# Nanobody design against a DUF7344 domain-containing protein

The target is a DUF7344 domain-containing protein from Halobacteriales.

Target sequence: MDLDEVLRAISNRERRFALYYLRERGSSSVERLADVVGTWLAVEDGTAPVDVEERDRLFRALRETHLPELSELGLVDYDPGAGDVSLVPPCGVVDPLLETTAALEQARRVPPSAEAAAARNDDAL

Starting nanobody, numbered sequentially from its first residue: QVQLQESGGGLVQAGGSLRLSCAASGSIEDADAITWYRQAPGKQREWVATMPEFRPTRYASSVEGRFTLSRDNAKNTVYLQMNSLKPEDTAVYYCNLLRGTKQYWGQGTQVTVSS

Modelled complex:
């Protein structure tokens, strides 16, 4: 898999968070994956956990779009009949990119001290 | 099946501190997420903080910097340390545990902050 394929594969936020979870657990049912990814995305956005309707949408997106595409690219082993998914052991390029995107997702929060410093800098201009 | 029991609520003056506990009847070590909510009379339930497995703890903006979520896996207990309490923090506080496809709820503990 070349770099363009990897970047295309991980360009979707729901797909990245599914891969983050699978990197920690190795495998999951699609139902559990939808619950956890929904919780993680809501927490990342600083909001309450998602409701049943949004979780069901995420479940369908995983089942019908994300996991089939990740499986076609060789990133996961997806059994749609059983509703189970496993991470394919590491692709050399994919792991460093996911480490970087995970760090960037965390870094997007602006600490209160950084906000205060930015405000003072604006005033000094 | 996991049962959750909150404790540690009470009456405290503004500026004070309380530590809430949430005792689980079973292991919390592999919980997918541990969440605290609160609900004031006549209002919708409000998210307070979530400790996801494998990811950093997040707090609602209204409590960030004042509240700290922690856990003790050996005691199967989660803690919410609440500092610099304000009258707006008055509510019933609920512990929630996500494990697999199930959520478990405690019965709640009342926190009352007097001005």
């Amino acid at each position: 898999m070349d770099l363009d394929e990897v970047l295309r594969a991980i360009s979707n936020r729901e797909r990245r968070f599914a891969l983050y979870y699978l990197r920690e657990r190795g495998s999951s049912s699609v139902e559990r994956l939808a619950d956890v990814v929904g919780t993680w995305l809501a927490v990342e956005d600083g909001t309450a956990p998602v409701d049943v309707e949004e979780r069901d949408r995420l479940f369908r997106a995983l089942r019908e779009t994300h996991l089939p595409e990740l499986s076609e690219l060789g990133l996961v082993d997806y059994d749609p009949g059983a509703g189970d998914v496993s991470l394919v052991p590491p692709c050399g390029v994919v792991d460093p990119l996911l480490e970087t995107t995970a760090a960037l997702e965390q870094a997007r929060r602006v600490p209160p001290s950084a906000e205060a410093a930015a405000a003072r800098n604006d005033d000094a201009l | 099946q996991v049962q959750l029991q909150e404790s540690g609520g009470g009456l405290v003056q503004a500026g004070g501190s309380l530590r809430l506990s949430c005792a689980a009847s079973g292991s919390i070590e592999d919980a997918d997420a541990i969440t605290w909510y609160r609900q004031a009379p006549g209002k919708q339930r409000e998210w307070v903080a979530t400790m996801p497995e494998f990811r950093p703890t997040r707090y609602a903006s209204s409590v960030e910097g004042r509240f700290t979520l922690s856990r003790d896996n050996a005691k199967n207990t989660v803690y919410l340390q609440m500092n610099s309490l304000k009258p707006e923090d008055t509510a019933v506080y609920y512990c929630n545990l996500l494990r697999g496809t199930k959520q478990y709820w405690g019965q709640g503990t009342q926190v009352t902050v007097s001005s």

Structures and binding effects alike are computed here, not measured, and any of them may turn out to be wrong.

## 1. D30A, D32N, F54H and T57V

The first variant changes two CDR1 and two CDR2 residues of the starting design. Asp30 makes a backbone hydrogen bond to target Arg25. Asp32 forms a salt bridge with target Arg32 and packs against Val36. Phe54 lies against Glu24, Arg25 and Trp40 of the target, while Thr57 only grazes Arg109.

The variant's predicted grip on the target is far looser than before, so the starting design remains the running best. The model settles on no reliable pose, so there are no new contacts to read. A likely factor is charge: Ala30 and Asn32 remove two acids from a site rich in arginine.

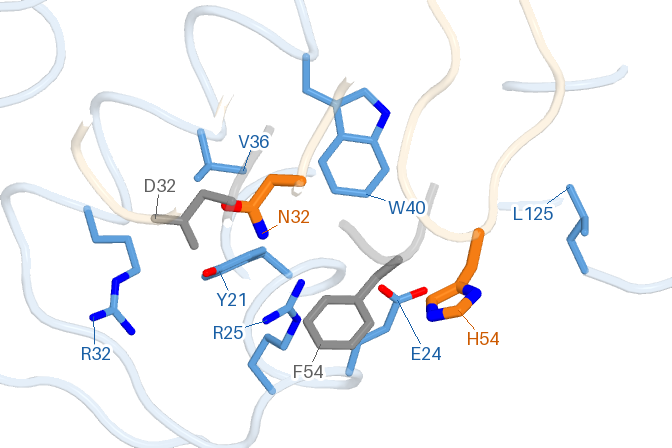
Close-up of D32N and F54H, with old side chains gray, new ones orange and target residues, including Arg25, Arg32 and Trp40, in blue. Dashes in these pictures mark polar contacts in a single prediction; only those that persist from model to model count as bonds in the text.

## 2. D32E and F54L

This variant keeps an acid at position 32 in CDR1 and a hydrophobic residue at position 54 in CDR2. Before the change, Asp32 pairs with target Arg32 and touches Val36, and Phe54 packs on Glu24, Arg25 and Trp40.

Logged D32E and F54L. Predicted affinity for the target: improved. Both replacements are carried forward. Glu32 keeps the salt bridge with Arg32 and adds packing on Arg32 and Asp35, although Asp35 is itself an acid. Leu54 keeps its predecessor's contacts and adds Tyr21. The longer acid may reach its partner more easily, but the two replacements can't be credited separately.

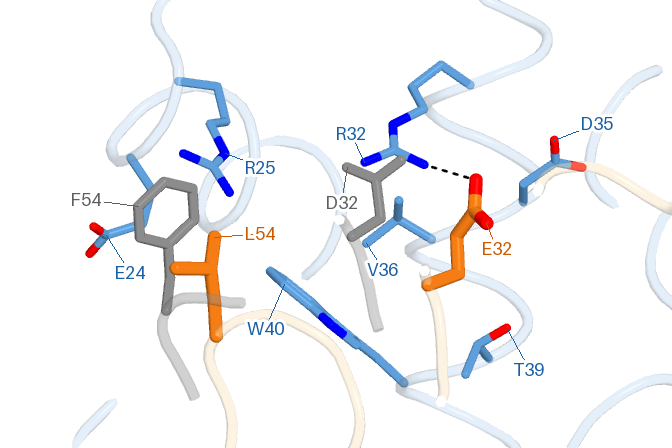
Close-up of D32E and F54L, with target residues including Arg32, Asp35, Glu24 and Trp40.

## 3. P52E

A single replacement in CDR2. Pro52 packs on target Val43, a hydrophobic contact.

I'd call P52E a clear loser for binding the target, by a wide predicted margin, and Pro52 stays. No dependable pose comes out of the model, so Glu52's surroundings are unknown. The probable problem is polarity: a charged side chain gains little from a hydrophobic neighbor such as Val43.

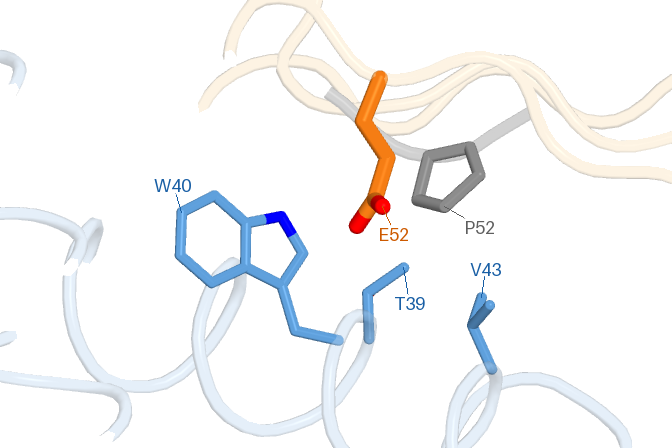
Close-up of P52E, with target residues Thr39, Trp40 and Val43.

## 4. E32T, L54N, L98I and Q103F

Two of these replacements revisit positions 32 and 54; the other two are in CDR3. In the running best, Glu32 pairs with target Arg32 and packs on Arg32, Asp35 and Val36. Leu54 packs on Tyr21, Glu24, Arg25 and Trp40. Leu98 only skims Thr39, Pro49 and Val50, and Gln103 packs on Val50.

With E32T, L54N, L98I and Q103F, the predicted affinity of the binder for the target falls sharply, and none is kept. The interface can't be modelled with confidence. Thr32 can't replace the charge of Glu32, and Asn54 is more polar than Leu54, which may account for part of the loss.

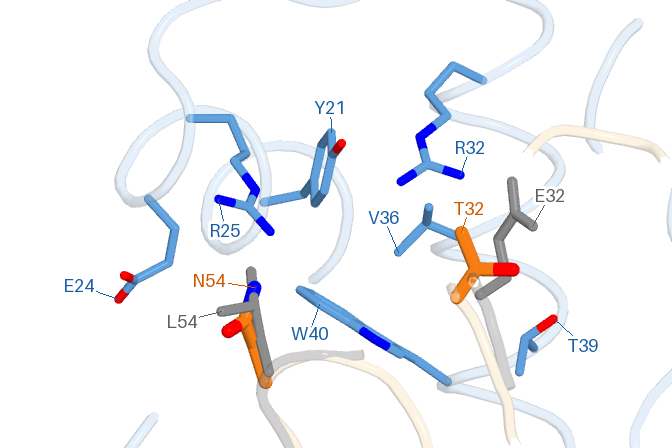
Close-up of E32T and L54N laid onto the earlier design's pose, with target residues including Arg32, Val36, Arg25 and Trp40.

## 5. D30M, L54V, R55I and L98Y

This variant spans all three CDRs. Asp30 makes a backbone hydrogen bond to target Arg32. Leu54 packs on Tyr21, Glu24, Arg25 and Trp40, and its neighbor Arg55 packs on Trp40 and forms a salt bridge with Glu44. Leu98 has only slight contact with the target.

With these four in place, the binder is predicted to underperform the running best, which is left unchanged. The pose shifts. Met30 keeps the backbone bond and Val54 keeps all four neighbors, while Tyr98 gains packing on Thr39 and Pro49 and a hydrogen bond to the backbone of Val50. Ile55 still packs on Trp40 but, being uncharged, loses the salt bridge with Glu44, a plausible cost.

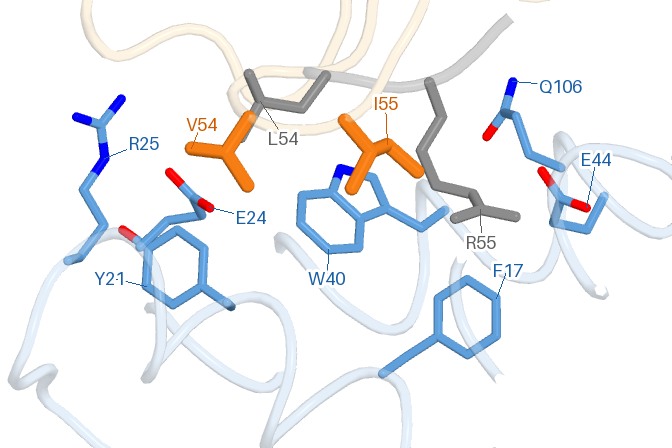
Close-up of L54V and R55I, with target residues including Tyr21, Arg25, Trp40 and Glu44.

## 6. E32L, T50V, L54R and R58Q

One CDR1 and three CDR2 residues change. Glu32 and Leu54 have the roles described above. Thr50 packs on target Val43 and Pro49. Arg58 packs on Val43, Gly46 and Pro112 and hydrogen-bonds to the backbone of Val43.

After E32L, T50V, L54R and R58Q, the binder is predicted to hold on to the target much more loosely than the running best does, and all four are dropped. Again there is no trustworthy pose. Charge offers a reason: Leu32 can't pair with target Arg32, and Arg54 would bring a positive charge to the surroundings of target Arg25.

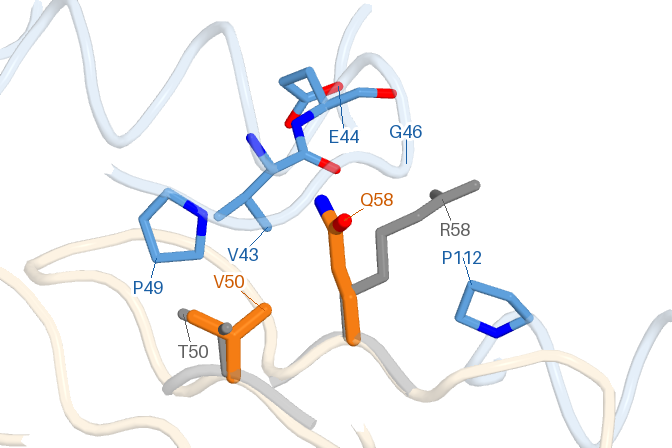
Close-up of T50V and R58Q laid onto the earlier design's pose, with target residues including Val43, Gly46 and Pro49.

## 7. A33R and L54F

Ala33, in CDR1, is a small residue packed on target Pro49. Leu54 sits against Tyr21, Glu24, Arg25 and Trp40, and here it returns to the starting design's Phe.

The A33R and L54F variant's predicted grip on the target is far looser than before, so Ala33 and Leu54 stay. The model can't place the variant reliably. Size is a reasonable suspect, since Arg33 is much larger than Ala33 at a position in direct contact with the target.

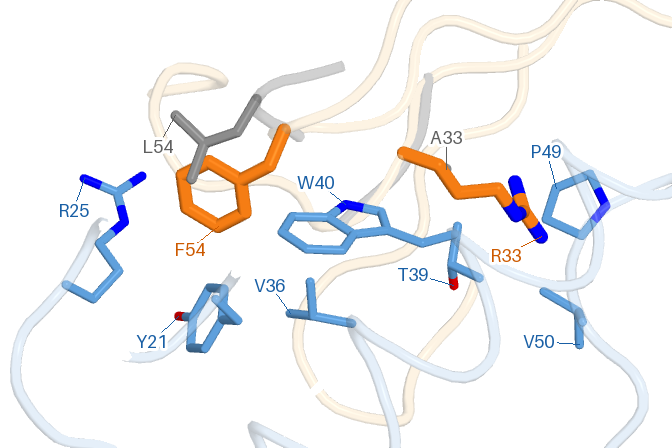
Close-up of A33R and L54F laid onto the earlier design's pose, with target residues including Pro49, Arg25 and Trp40.

## 8. T101G

One CDR3 residue changes. Thr101 makes only marginal contact with target Asp35 and Arg55.

Logged T101G. Predicted affinity for the target: greatly improved. Gly101 joins the running best, and as the only replacement it takes the credit. Its backbone now hydrogen-bonds to Asp35. Elsewhere, the binder's Thr35 and Trp47 pack on Pro49 and its Glu53 hydrogen-bonds to Tyr21, while its Arg55 loses the salt bridge with Glu44. Glycine has no side chain, which may let the loop sit closer.

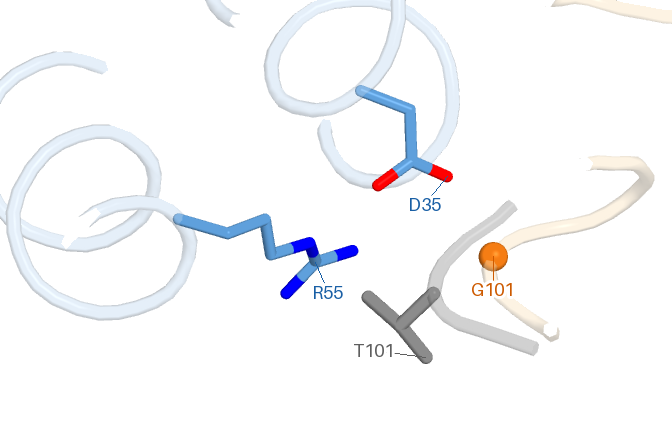
Close-up of T101G, the old binder laid onto the new pose, with target residues Asp35 and Arg55.

## 9. A31T and G101K

Ala31, in CDR1, barely meets target Arg32. Gly101, in CDR3, makes the backbone hydrogen bond to target Asp35.

I'd call A31T with G101K a loser for binding the target, again by a large predicted margin, and neither is kept. Thr31 touches Arg32 as little as Ala31 does. Lys101 forms a salt bridge with Asp56 and packs on target Arg55, whose like charge is close by. The binder's Trp47 also loses its packing on Gly46, Thr47 and Pro49. Crowding and repulsion from Lys101 may outweigh its new salt bridge.

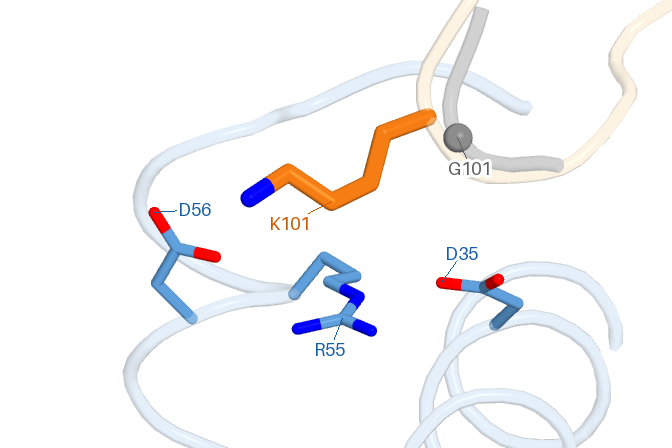
Close-up of G101K, the old binder laid onto the new pose, with target residues Asp35, Arg55 and Asp56.

## 10. E53L, R58K, G100N and Q103E

Two CDR2 and two CDR3 residues change. Glu53 is busy: it forms salt bridges with target Arg25 and Arg32, touches and hydrogen-bonds to Tyr21, and makes a backbone hydrogen bond to Trp40. Arg58 packs on Val43 and Gly46 and hydrogen-bonds to the backbone of Val43 and Glu44, with Arg109's like charge nearby. Gly100 grazes Asp35, and Gln103 has no steady contact.

With E53L, R58K, G100N and Q103E, the predicted affinity of the binder for the target rises, and all four are carried forward. Leu53 keeps only the backbone bond, Lys58 keeps the packing, and Asn100 still grazes Asp35. Glu103 forms a salt bridge with target Arg55, and the binder's Asp30 now pairs with Arg25. These new charge pairs may compensate for losing Glu53, though no single replacement can be credited.

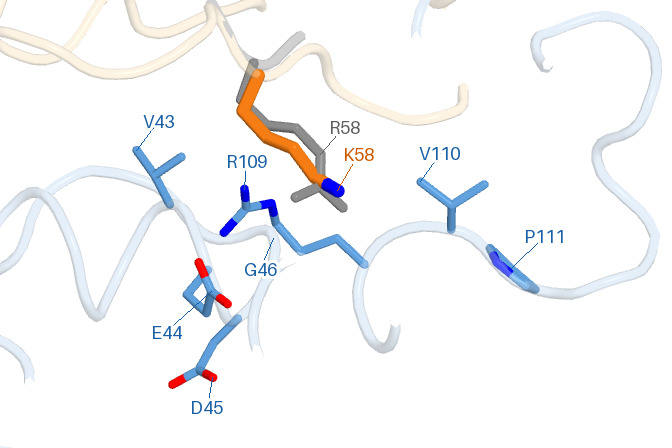
Close-up of R58K, with target residues including Val43, Glu44, Gly46 and Arg109.

## 11. K58G and G101P

Lys58, in CDR2, packs on target Val43 and Gly46. Gly101, in CDR3, now has only faint contact with Asp35 and Arg55.

With K58G and G101P in place, the binder is predicted to match the running best, which stays as it is. Gly58 hardly meets Val43, and Pro101 has no steady contact. In return, the binder's Glu32 packs on Arg32, Leu53 on Tyr21 and Leu98 on Asp35. Those small gains may offset the lost packing.

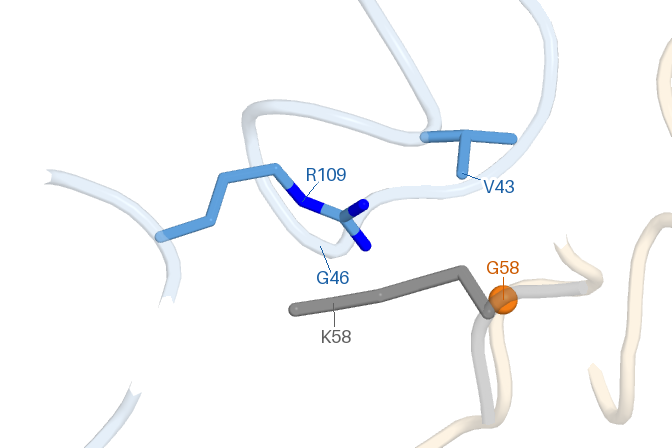
Close-up of K58G, with target residues Val43, Gly46 and Arg109.

## 12. E32N and L98N

Glu32, in CDR1, pairs with target Arg32 and packs on Asp35 and Val36. Leu98, in CDR3, packs on target Arg55.

After E32N and L98N, the binder is predicted to hold on to the target far more loosely than the running best does, and both are dropped. The pose shifts. Asn32 still hydrogen-bonds to Arg32 and packs on Val36 and Thr39, but Asn98 only brushes Thr39. A neutral side chain at 32 gives up the charge attraction to Arg32, a likely part of the loss.

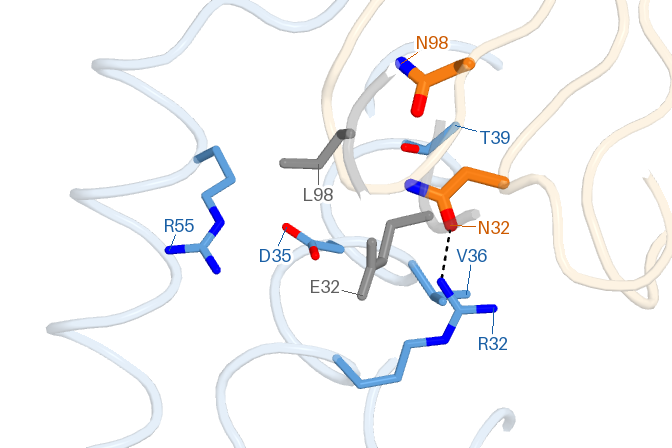
Close-up of E32N and L98N, with target residues including Arg32, Val36, Thr39 and Arg55.

## 13. E32M and P52L

Glu32 has the same salt bridge and packing as before. Pro52, in CDR2, packs on target Val43.

The E32M and P52L variant's predicted grip on the target is far looser than before, so Glu32 and Pro52 stay. Met32 packs only on Asp35. Leu52 keeps Val43 and adds Trp40, yet the pose shifts and the binder's Trp47 loses Gly46 and Thr47. Met32 can't form the salt bridge with Arg32, which fits the result without separating the two replacements.

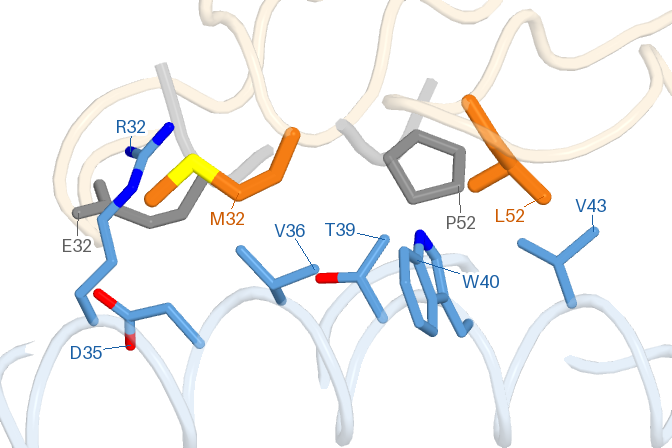
Close-up of E32M and P52L, with target residues including Arg32, Asp35, Trp40 and Val43.

## 14. K58S

A single CDR2 replacement. Lys58 packs on target Val43 and Gly46.

Logged K58S. Predicted affinity for the target: maintained. Lys58 stays in the running best. Ser58 still packs on Val43 but no longer on Gly46. The smaller side chain apparently gives up little that matters, as Lys58 has no charged partner on the target.

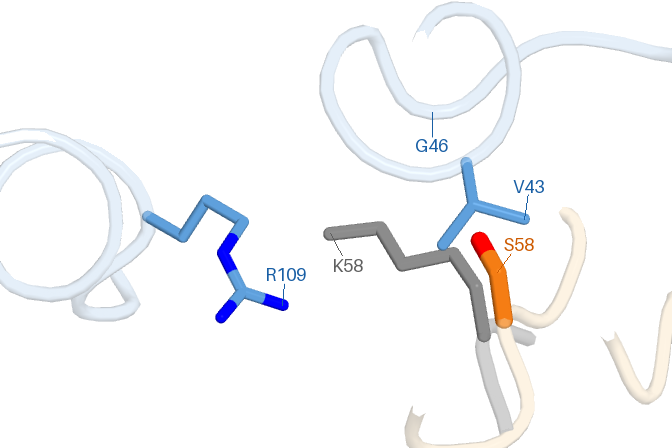
Close-up of K58S, with target residues Val43, Gly46 and Arg109.

## 15. R55M and L98W

Arg55, in CDR2, forms a salt bridge with target Glu24 and packs on Trp40. Leu98, in CDR3, packs on target Arg55.

I'd call R55M with L98W a loser for binding the target, with a large predicted drop, and neither is kept. Met55 still packs on Trp40, Trp98 only skims Pro49, Val50 and Val52, and the pose shifts. Met55 has no charge to offer Glu24, a probable part of the cost.

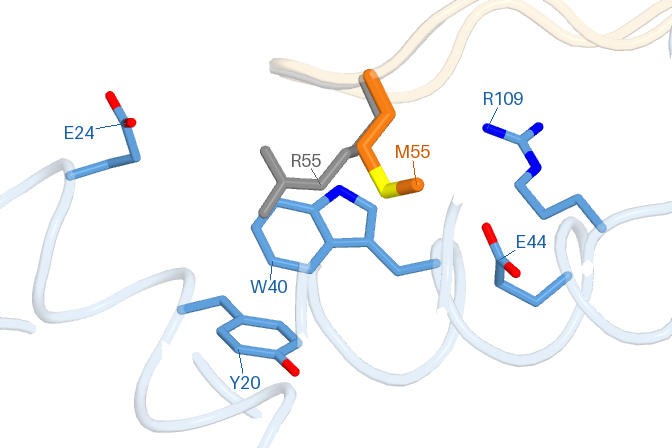
Close-up of R55M, with target residues including Glu24, Trp40 and Glu44.

## 16. L98Y

Here position 98 changes alone. Leu98 packs on target Arg55.

With L98Y, the predicted affinity of the binder for the target stays where it was, and Leu98 is retained. Tyr98 hydrogen-bonds to Asp35 and packs on Asp35 and Val50. Meanwhile the binder's Arg55 swaps its salt bridge with Glu24 for one with Glu44. Gains and losses may roughly cancel.

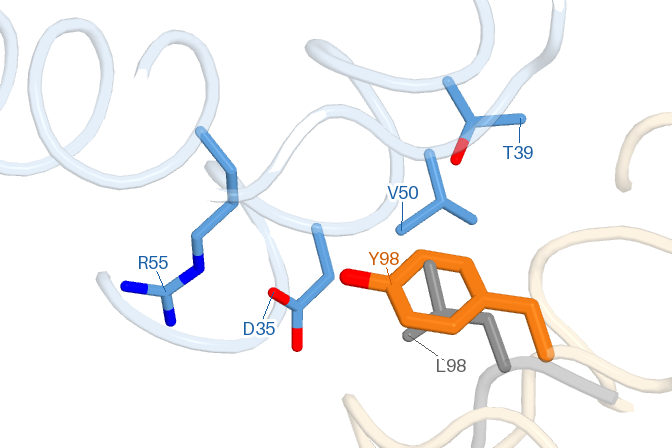
Close-up of L98Y, with target residues Asp35, Thr39, Val50 and Arg55.

## 17. D30Y and L54H

Asp30, in CDR1, forms a salt bridge with target Arg25 and a backbone hydrogen bond to Arg32. Leu54, in CDR2, packs on Tyr21, Glu24, Arg25 and Trp40.

With D30Y and L54H in place, the binder is predicted to underperform the running best by a wide margin, and both are dropped. The pose shifts. Tyr30 keeps only a backbone bond, now to Arg25, and His54 loses all its packing for a backbone bond to Gln106. The binder's Glu32 leaves Arg32 to pair with Arg25, perhaps because Tyr30 no longer supplies a negative charge there.

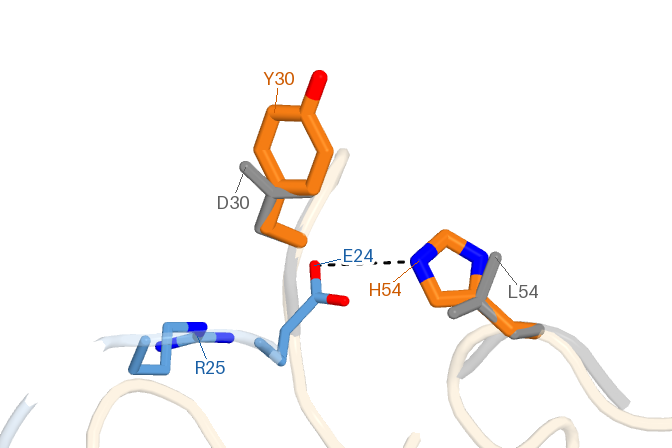
Close-up of D30Y and L54H, the old binder laid onto the new pose, with target residues Glu24 and Arg25.

## 18. E32D, T50E, L98E and G101L

This variant restores the original Asp32 in CDR1 and changes one CDR2 and two CDR3 residues. Glu32 pairs with target Arg32, Thr50 packs on Val43 and Pro49, Leu98 packs on target Arg55, and Gly101 barely contacts Asp35 and Arg55.

After E32D, T50E, L98E and G101L, the binder is predicted to hold on to the target far more loosely than the running best does, and none is kept. No pose can be relied on. Glu50 would put a charge where Thr50 meets Val43 and Pro49, one plausible source of trouble among four.

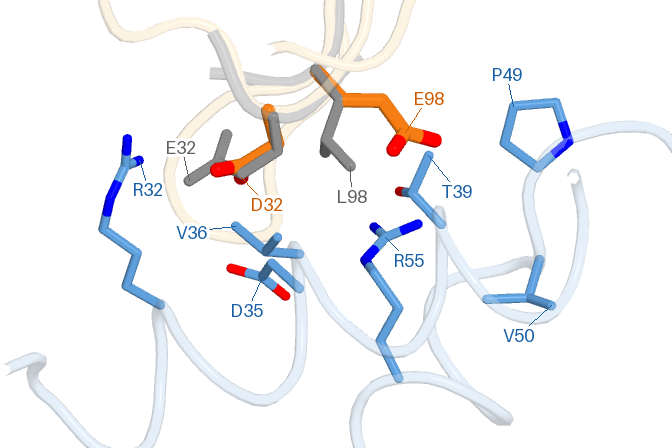
Close-up of E32D and L98E laid onto the earlier design's pose, with target residues including Arg32, Asp35, Val36 and Arg55.

## 19. L54F

Position 54 now changes alone, from Leu to Phe. Leu54 packs on target Tyr21, Glu24, Arg25 and Trp40.

The L54F variant's predicted grip on the target is looser than before, so Leu54 stays. Phe54 keeps all four neighbors, so its own contacts don't explain the drop. Around it, the binder's Arg55 loses Glu24 and its Glu103 loses target Arg55, while Gly101 regains its backbone bond to Asp35. The bulkier ring may disturb those salt bridges.

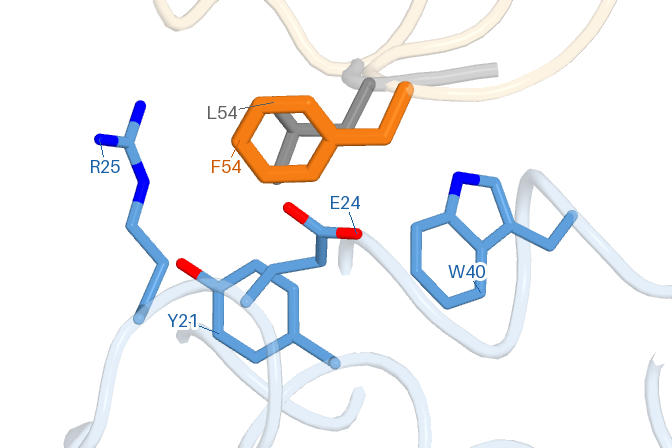
Close-up of L54F, with target residues Tyr21, Glu24, Arg25 and Trp40.

## The final design

The overall best is the variant from trial 10, predicted to bind far better than the starting design. It carries D32E, E53L, F54L, R58K, G100N, T101G and Q103E.

Final nanobody sequence: QVQLQESGGGLVQAGGSLRLSCAASGSIEDAEAITWYRQAPGKQREWVATMPLLRPTKYASSVEGRFTLSRDNAKNTVYLQMNSLKPEDTAVYYCNLLRNGKEYWGQGTQVTVSS

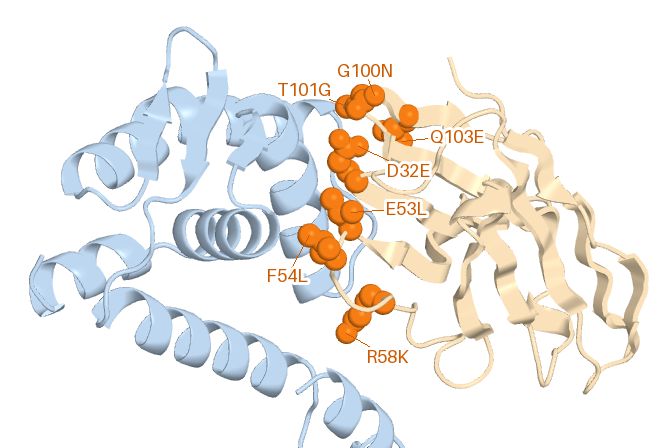
The whole final complex, with the target pale blue, the binder pale orange and the side chains that differ from the start as orange spheres.

## What this target wants from a binder

The predictions favor acids in CDR1 facing the target's arginines. Glu32 pairs with Arg32, and every replacement tried there fares much worse, though always alongside other changes. Asp30 pairs with Arg25, and variants that lose it also do worse, again in company.

In CDR2, the predictions favor Leu at 54, against Tyr21, Glu24, Arg25 and Trp40. Phe is worse even on its own, and the polar or charged residues tried there appear only in variants that fall badly. Pro52 suits Val43; Glu there is harmful by itself. Arg55 is best kept for its acidic partners, Glu24 or Glu44, though its replacements were never tested alone. Position 58 is forgiving: Ser matches Lys.

In CDR3, Gly101 is a clear gain over Thr. Its backbone bond to Asp35 comes and goes, so that bond may not be the whole reason. Pro is tolerated there alongside K58G, while Lys and Leu appear only in much weaker variants. Position 98 accepts Leu or Tyr, and Glu103 offers a charge partner for target Arg55.

What the predictions advise against is a charge beside Val43, a large residue in place of the small Ala33, and the loss of acids that face arginines. Ala33, like Thr50, was only ever changed in company, so the case for keeping either is weaker.